Interviewer: An arginine on a strand, with an isoleucine two places before it, marks this site on a 4,5-dioxygenase from Pseudomonadota.

The target sequence is: MTTKSFKFNTKSARPSAPPEPEVTAYHVHIYFEPGKEADAIETAKQLDERFPGAVEGIHRVGLVGPHAQKNIGMTIDADSFGEIVGWLQMNRKADLSILVHPRTGDEWRDHIDCPLWLGKPVPFNMDFFKGMEPAKPKGPSL

The starting design, a minibinder of 66 residues, is: MSDDWIPFIVEEDEDGRQLPPYAEEDEDGNPVEPSEPLPDGTDYYLVPVRGLTPEQIEAKLRAALR

Predicted structure:
């Protein structure tokens, strides 16, 4: 029987940073070049078929938000993140870029700080984020 | 799996606000594939409609817009 030893940091009663948001969902964006829309749509349909209930059952197709290339956007449940991303890593067509980012309500955090790219990253339209930059932190605290 | 995925067109008003997405409908009010190819640059939601009532489809679209 092993009892876990802890308590190396006795300052836990004093908050040192704002609470971190809980990640309950992610967005997935499957980008495509002209002439490849059908391949991207097939990938989205395969996700919906393979992970029923974990992939929101409608998909936004087009050019929206900060995305500078046409894409299929969808929402996935965070509890299924690992199996969905693992399947995409193994089954993605080599020429499709895929962005996975958390949905926390903070556009800068979700896209700029916390992106996960499968394949070649697609640069964002940075004008979308104008005025959303995080406040510059007070210099390094250590 | 059924391939009854219907595009619901996304348009914006003159102020840039998104209007409710729409699809062509048959005489019974069921969404159907567009009768002509969508113009390049058209944004849409791709919506699985098989086995869903119009009310269920509307609920999915409302949830996606939220």
């Amino acid at each position: 029987m092993t009892t876990k030893s802890f308590k190396f940091n006795t300052k836990s009663a004093r908050p040192s940073a704002p609470p971190e948001p809980e990640v309950t969902a992610y967005h997935v964006h499957i980008y495509f070049e002209p002439g490849k829309e059908a391949d991207a749509i097939e990938t989205a349909k395969q996700l919906d078929e393979r992970f029923p209930g974990a992939v929101e059952g409608i998909h936004r197709v087009g050019l929206v938000g900060p995305h500078a290339q046409k894409n299929i956007g969808m929402t996935i449940d965070a509890d299924s993140f690992g199996e969905i991303v693992g399947w995409l890593q193994m089954n993605r067509k080599a020429d499709l870029s895929i962005l996975v980012h958390p949905r926390t309500g903070d556009e800068w955090r979700d896209h700029i700080d916390c992106p996960l790219w499968l394949g070649k990253p697609v640069p964002f339209n940075m004008d979308f984020f104008k005025g959303m930059e995080p406040a510059k932190p007070k210099g390094p605290s250590l | 799996m059924s391939d009854d995925w219907i595009p619901f067109i996304v348009e914006e008003d003159e102020d840039g606000r998104q209007l409710p997405p729409y699809a062509e409908e048959d005489e019974d009010g069921n969404p159907v594939e567009p009768s002509e190819p969508l113009p390049d640059g058209t944004d849409y939601y791709l919506v699985p409609v098989r086995g869903l009532t119009p009310e269920q489809i509307e609920a999915k679209l409302r949830a996606a817009l939220r």

How do they meet?

Designer: The binder's second strand pairs with the target strand running from I58 to G62, which includes that arginine, R60. The binder's W5 reaches toward a neighbouring target helix. All the structures and binding effects here are computed predictions, not laboratory measurements.

Interviewer: What happens with the binder edits Y44H and A63E?

Designer: Y44 hydrogen-bonds to the target's E37 and meets its V61 through both packing and a backbone bond. A63, in the binder's helix, has no lasting contact. The variant is a poorer predicted binder than the start and cannot be placed reliably. Histidine may be too short to replace tyrosine, though either edit could be responsible.

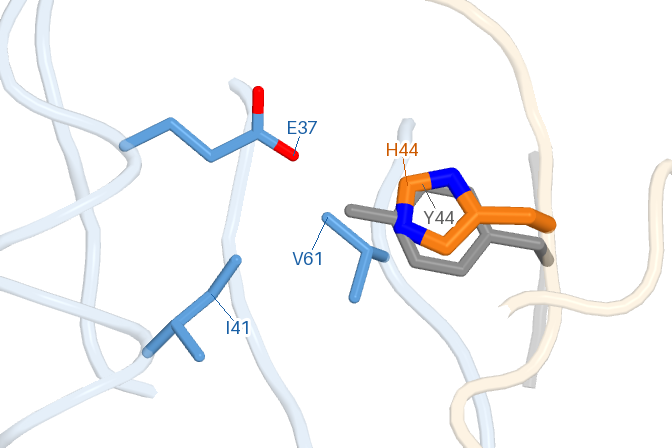
Y44H near target E37, I41 and V61, with the old side chain gray, the new one orange and target residues blue. Throughout, dashed lines are the polar contacts of just the one model drawn; the discussion ignores those that don't recur across predictions.

Interviewer: How about V10A, D43T and Y45F?

Designer: All three old residues touch the target's R60. V10 packs against it from a loop, Y45 lies across it and target I58, and D43 forms a salt bridge to it while contacting target G62 and L63. Computed binding is about unchanged, so the start stays the running best. A10 loses contact and T43 only grazes the target, while F45 preserves the packing. The salt bridge and the tyrosine hydroxyl both look dispensable in this combination.

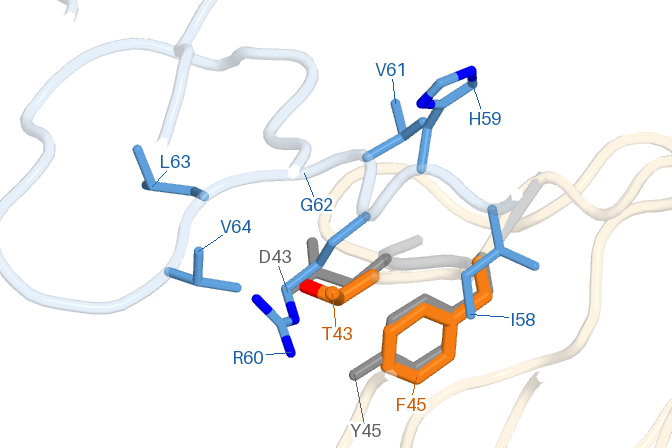
D43T and Y45F along target residues I58 to V64.

Interviewer: And L46F, V47P and K60E?

Designer: L46 rests on the target's I41 and shares a backbone hydrogen bond with its H59. V47 and the helix residue K60 both touch target I58. This variant scores far below the start, with no dependable binding position. Proline lacks a backbone amide hydrogen and may distort the pairing strand, but its effect is not isolated.

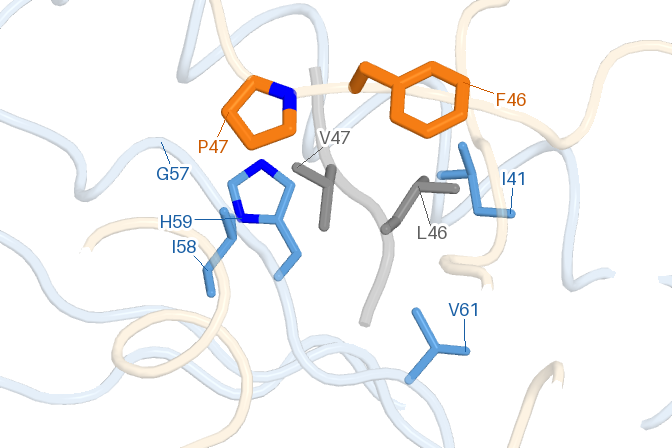
L46F and V47P laid onto the earlier pose, near target I41, I58 and H59.

Interviewer: What do Y45H and L61Y do?

Designer: Y45 covers the target's I58 and R60, while L61 brushes that isoleucine from the binder's helix. The pair is predicted to weaken binding, and the new contacts are uncertain. A smaller, more polar ring may cover the patch less well, or tyrosine may crowd the helix.

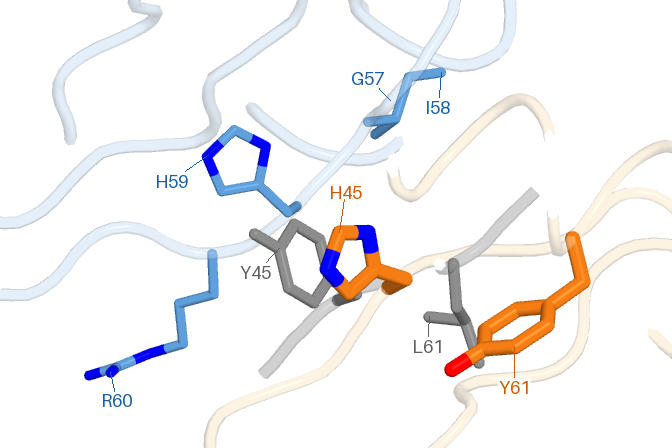
Y45H and L61Y beside target I58 and R60.

Interviewer: Suppose the edits are D43L, L46P and V47F.

Designer: D43 pairs with the charge of target R60, L46 bonds to the backbone of target H59, and V47 sits on target I58. Computed binding goes down, leaving no clear docking arrangement. Proline at 46 cannot donate a backbone hydrogen bond, which makes it a plausible cause among the three.

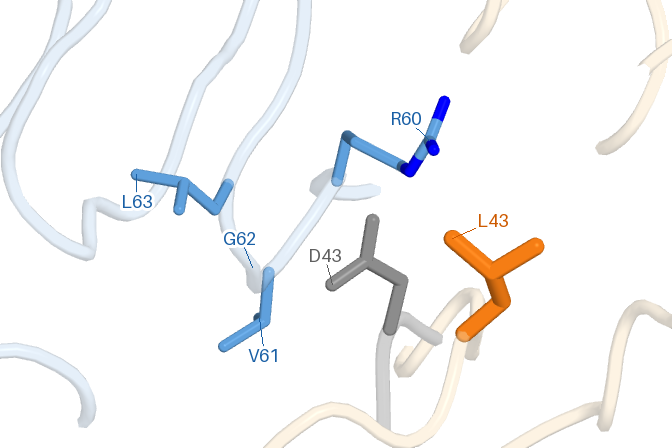
D43L superimposed on the earlier pose, beside target R60 to L63.

Interviewer: What if D43L comes with A63L?

Designer: Besides its salt bridge, D43 hydrogen-bonds to the backbone of target L63, whereas the binder's A63 has no steady partner. The variant is predicted to bind more weakly, and its placement is unresolved. Threonine is tolerated at 43 in the earlier combination, so leucine's greasy bulk may matter more than the lost charge. The helix edit could also contribute.

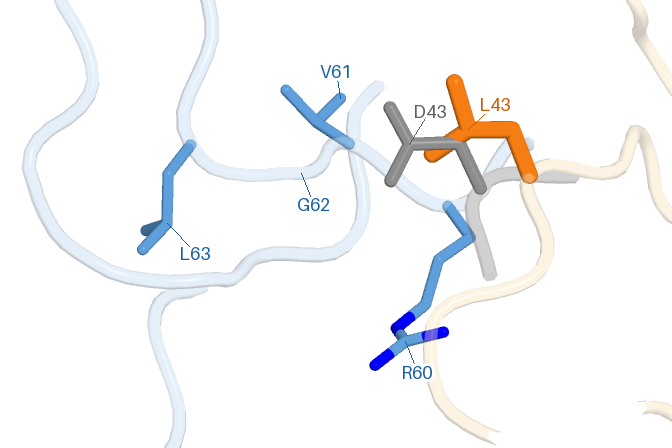
D43L with target R60, V61, G62 and L63.

Interviewer: How does Y45F fare with K60E?

Designer: Y45 and K60 both lean on target I58, and Y45 also on target R60. This is a better predicted binder and becomes the running best. Both new residues keep those contacts, while the binder's W5 gains target A44 and its L46 gains target V61. Phenylalanine may suit the nonpolar patch, and glutamate may complement the arginine's charge, although no new salt bridge appears. Neither edit can take sole credit.

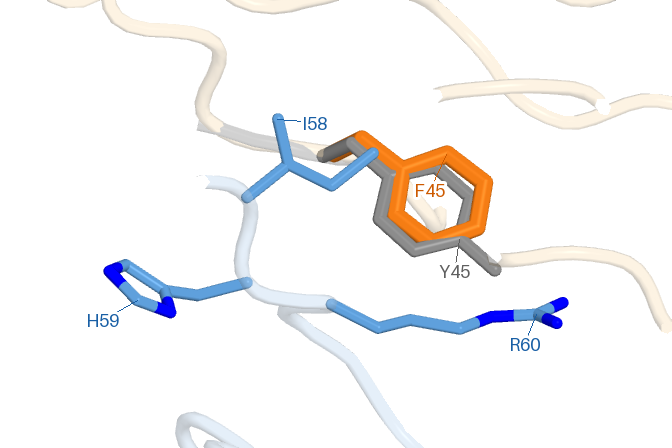
Y45F against target I58, H59 and R60.

Interviewer: From there, what about W5D and V47F?

Designer: W5, on the first strand, spreads over the target's A44, K45, D48 and H59, and V47 touches its I58. Computed binding goes down sharply, with no trustworthy pose. Aspartate probably gives up the broad packing of tryptophan and brings a like charge toward target D48. Phenylalanine may also be too large at 47.

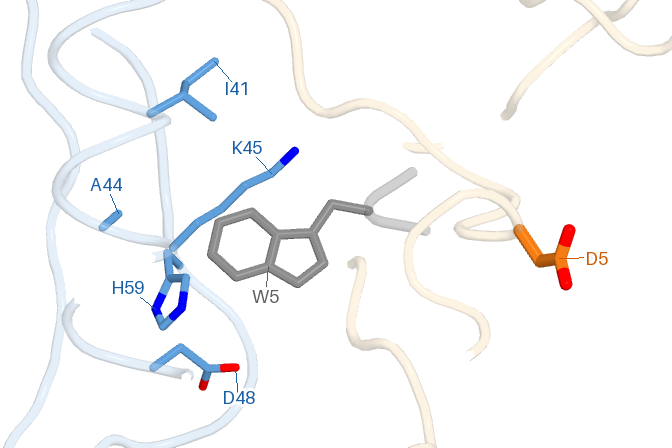
W5D laid onto the earlier pose, near target A44, K45, D48 and H59.

Interviewer: And W5K, V10Q and F45D together?

Designer: W5 lies against the target helix, V10 against target R60, and F45 against target I58 and R60. The result is a much poorer predicted binder whose contacts cannot be assigned. Three hydrophobic side chains turn polar at once, which likely strips away much of the packing.

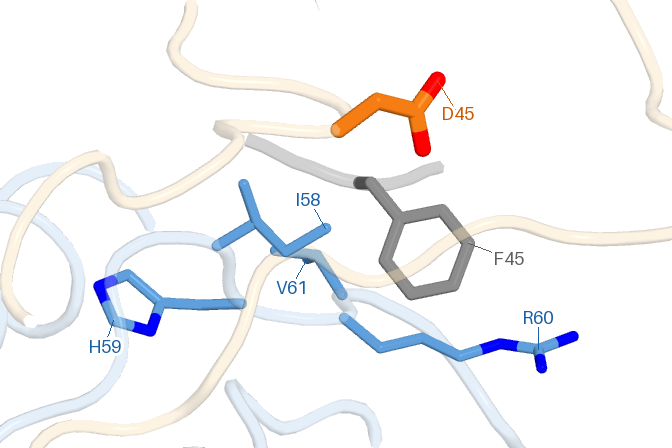
F45D overlaid on the earlier pose, beside target I58 to V61.

Interviewer: What comes of V10I and P20L?

Designer: Both sit in loops, V10 touching target R60 and P20 making no regular contact. The variant is predicted to bind far more tightly, and both edits join the running best. I10 still meets the arginine, and L20 has no steady partner, so the contacts do not explain the gain. Isoleucine might cover the arginine's carbon chain more fully, or leucine might alter the binder's own loop.

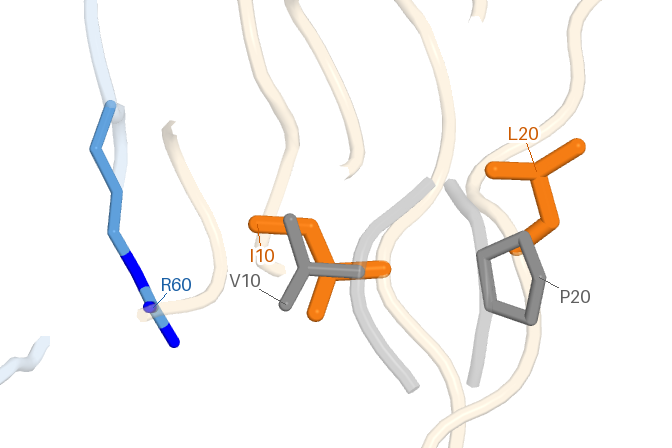
V10I and P20L, shown with target R60.

Interviewer: Take D43N, F45G and L46I.

Designer: D43 makes the salt bridge to target R60, F45 spans target I58 and R60, and L46 contacts target I41, H59 and V61. These edits are predicted to weaken binding greatly, and no reliable complex emerges. Glycine is a natural suspect, since it removes the ring and makes a strand more flexible, but the other edits may add to the loss.

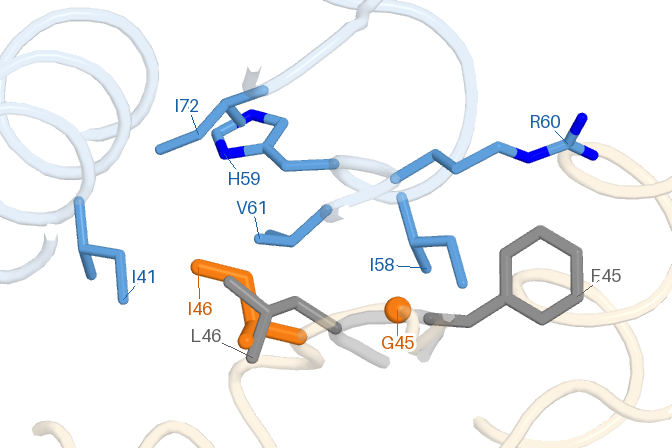
L46I and F45G among target I41, I58, R60 and V61.

Interviewer: What about N30R, E33Q and P48N?

Designer: N30 and E33 are loop residues without stable target contacts, and P48, on the second strand, touches target I58. Computed binding goes up, and all three edits carry forward. N48 packs against target G57 and forms a backbone hydrogen bond with it, while R30 and Q33 stay unengaged. The binder's W5 trades target A44 and K45 for G57, and its D43 loses the salt bridge. Replacing proline plausibly extends the strand pairing, though that edit is not isolated.

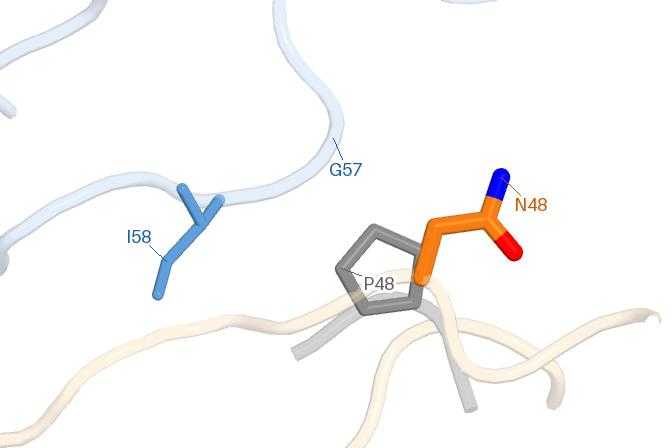
P48N next to target G57 and I58.

Interviewer: How do Y44M, L46Y and E60G compare?

Designer: Y44 bonds to target E37 and V61, L46 contacts target H59 and V61, and E60 now only skims target I58. The variant scores below the running best. The backbone bonds at 44 and 46 survive, and Y46 adds packing against target I41 and H59, but M44 loses the bond to target E37. The binder's G41 gains hydrogen bonds to target E37 and K70, while its D40 approaches that same glutamate. The lost tyrosine bond, this charge repulsion or a helix loosened by glycine could outweigh the gains.

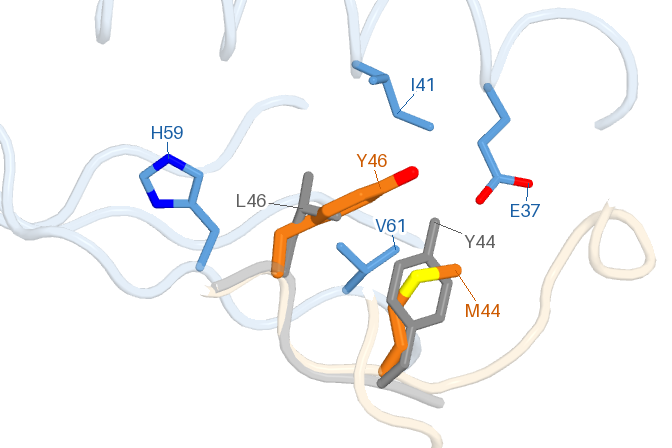
L46Y and Y44M facing target E37, I41, H59 and V61.

Interviewer: And G41Q with F45D?

Designer: The loop residue G41 lightly touches target K70, and F45 lies over target I58 and R60. This variant is predicted to bind much more weakly, with no settled position. Aspartate near arginine might sound attractive, yet both variants carrying F45D fall far behind, suggesting that this spot needs nonpolar surface more than charge.

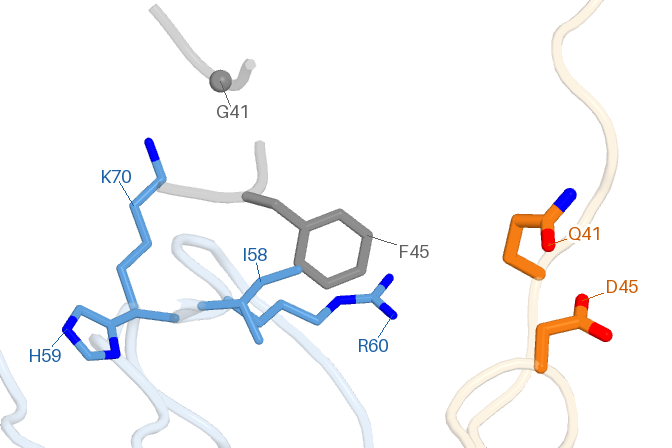
F45D and G41Q laid onto the earlier pose, with target I58, R60 and K70.

Interviewer: Where do D43K, Y44L and V47I lead?

Designer: D43 by now just grazes target V61 to L63, Y44 bonds to target E37 and V61, and V47 rests on target I58. Computed binding drops steeply, and the interface is undefined. Leucine cannot supply the tyrosine's side-chain hydrogen bond, and lysine may be repelled by target R60.

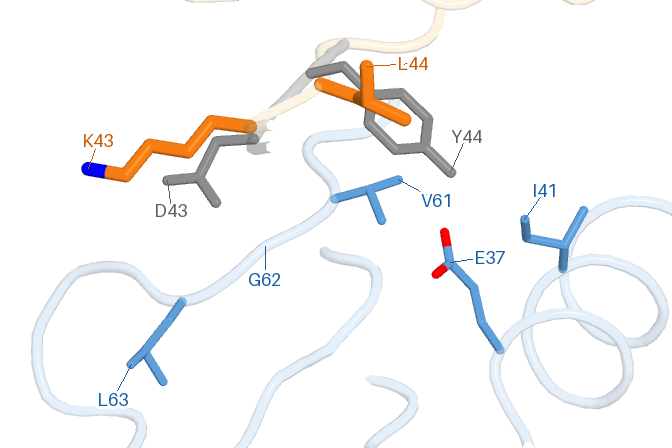
Y44L and D43K superimposed on the earlier pose, near target E37, V61 and L63.

Interviewer: What happens with F45I and L46Y?

Designer: F45 packs against the target's I58 and R60, and L46 meets its H59 backbone and V61. The variant scores far below the running best. The binder shifts, leaving I45 in faint contact with target H59 and Y46 without a steady partner. Its I10 and N48 also lose their packing. Since Y46 stays engaged in an earlier variant that keeps F45, losing the ring is the likelier cause.

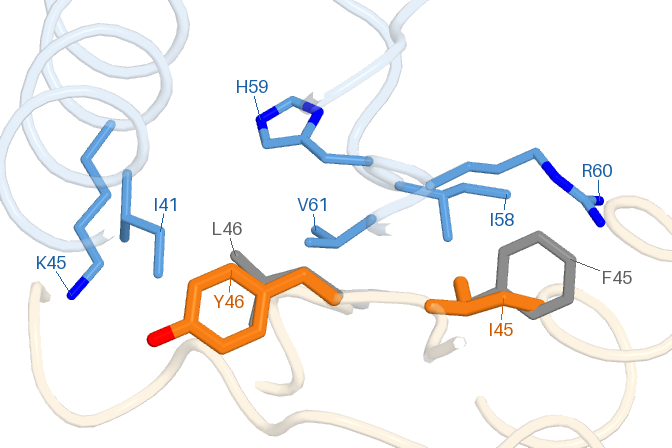
L46Y and F45I near target I41, I58, H59 and R60.

Interviewer: And D43N with Y44L?

Designer: D43 has only glancing contacts, while Y44 links target E37 and V61. The pair is predicted to weaken binding severely, with no clear placement. Every variant replacing Y44 does worse, which points to its long ring and hydroxyl, although other edits always accompany the change.

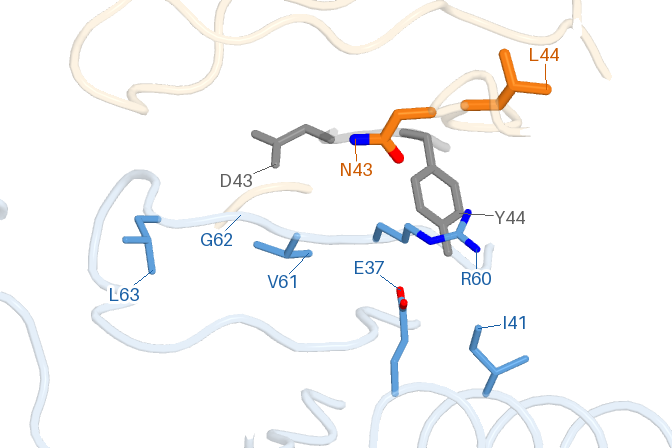
Y44L and D43N beside target E37, R60 and V61.

Interviewer: What do L61V and A64K do?

Designer: Both old helix residues make only light contact with target I58. The variant is a poorer predicted binder, even though K64 forms a salt bridge with target E56 and packs against target I58, and the binder's W5 regains target K45. The new valine still just brushes the isoleucine. These contacts do not account for the decline, but a smaller residue at 61 might loosen the binder's core.

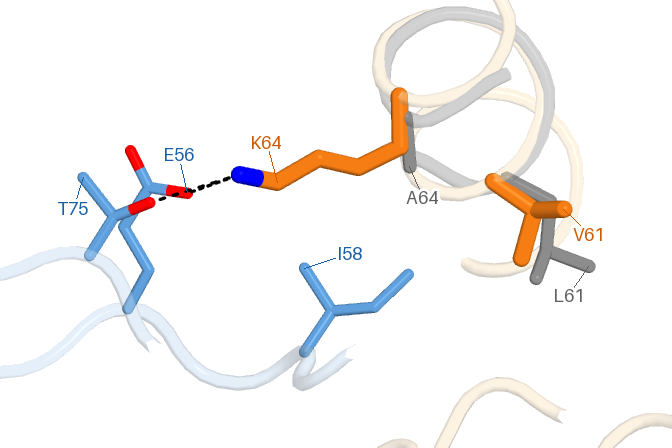
A64K and L61V with target E56, I58 and T75.

Interviewer: Which design comes out best overall?

Designer: The one carrying V10I, P20L, N30R, E33Q, Y45F, P48N and K60E. It is predicted to bind far more tightly than the start, with a confidently modelled interface.

Its sequence is: MSDDWIPFIIEEDEDGRQLLPYAEEDEDGRPVQPSEPLPDGTDYFLVNVRGLTPEQIEAELRAALR

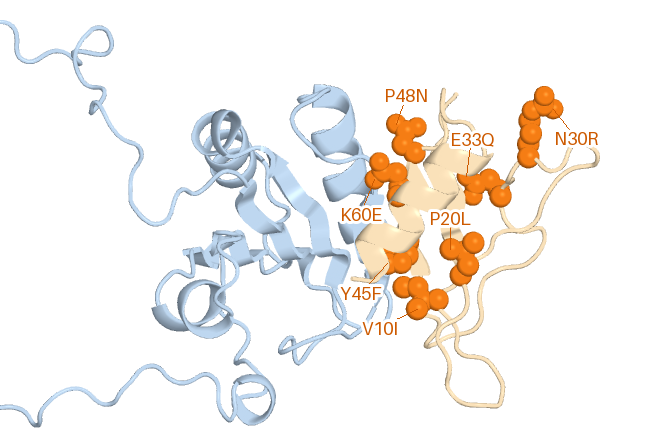
The final complex, with the target pale blue, the binder pale orange and side chains that differ from the start as orange spheres.

Interviewer: So what does this target want from a binder?

Designer: The predictions favor a strand whose positions 44, 46 and 48 pair with the backbone of target V61, H59 and G57. Along it, they favor tyrosine at 44 to reach target E37, phenylalanine at 45 across target I58 and R60, modest hydrophobic residues such as leucine and valine at 46 and 47, and asparagine over proline at 48. From either side, tryptophan at 5 covers target D48 and H59, and isoleucine at 10 packs against target R60.

Because the edits come in groups, individual preferences remain inferences. They argue against proline or glycine in the pairing strand, charged replacements for the rings at 5 and 45, and giving up the tyrosine at 44. An added salt bridge is no assurance of tighter predicted binding, and the best design holds the target's arginine through packing.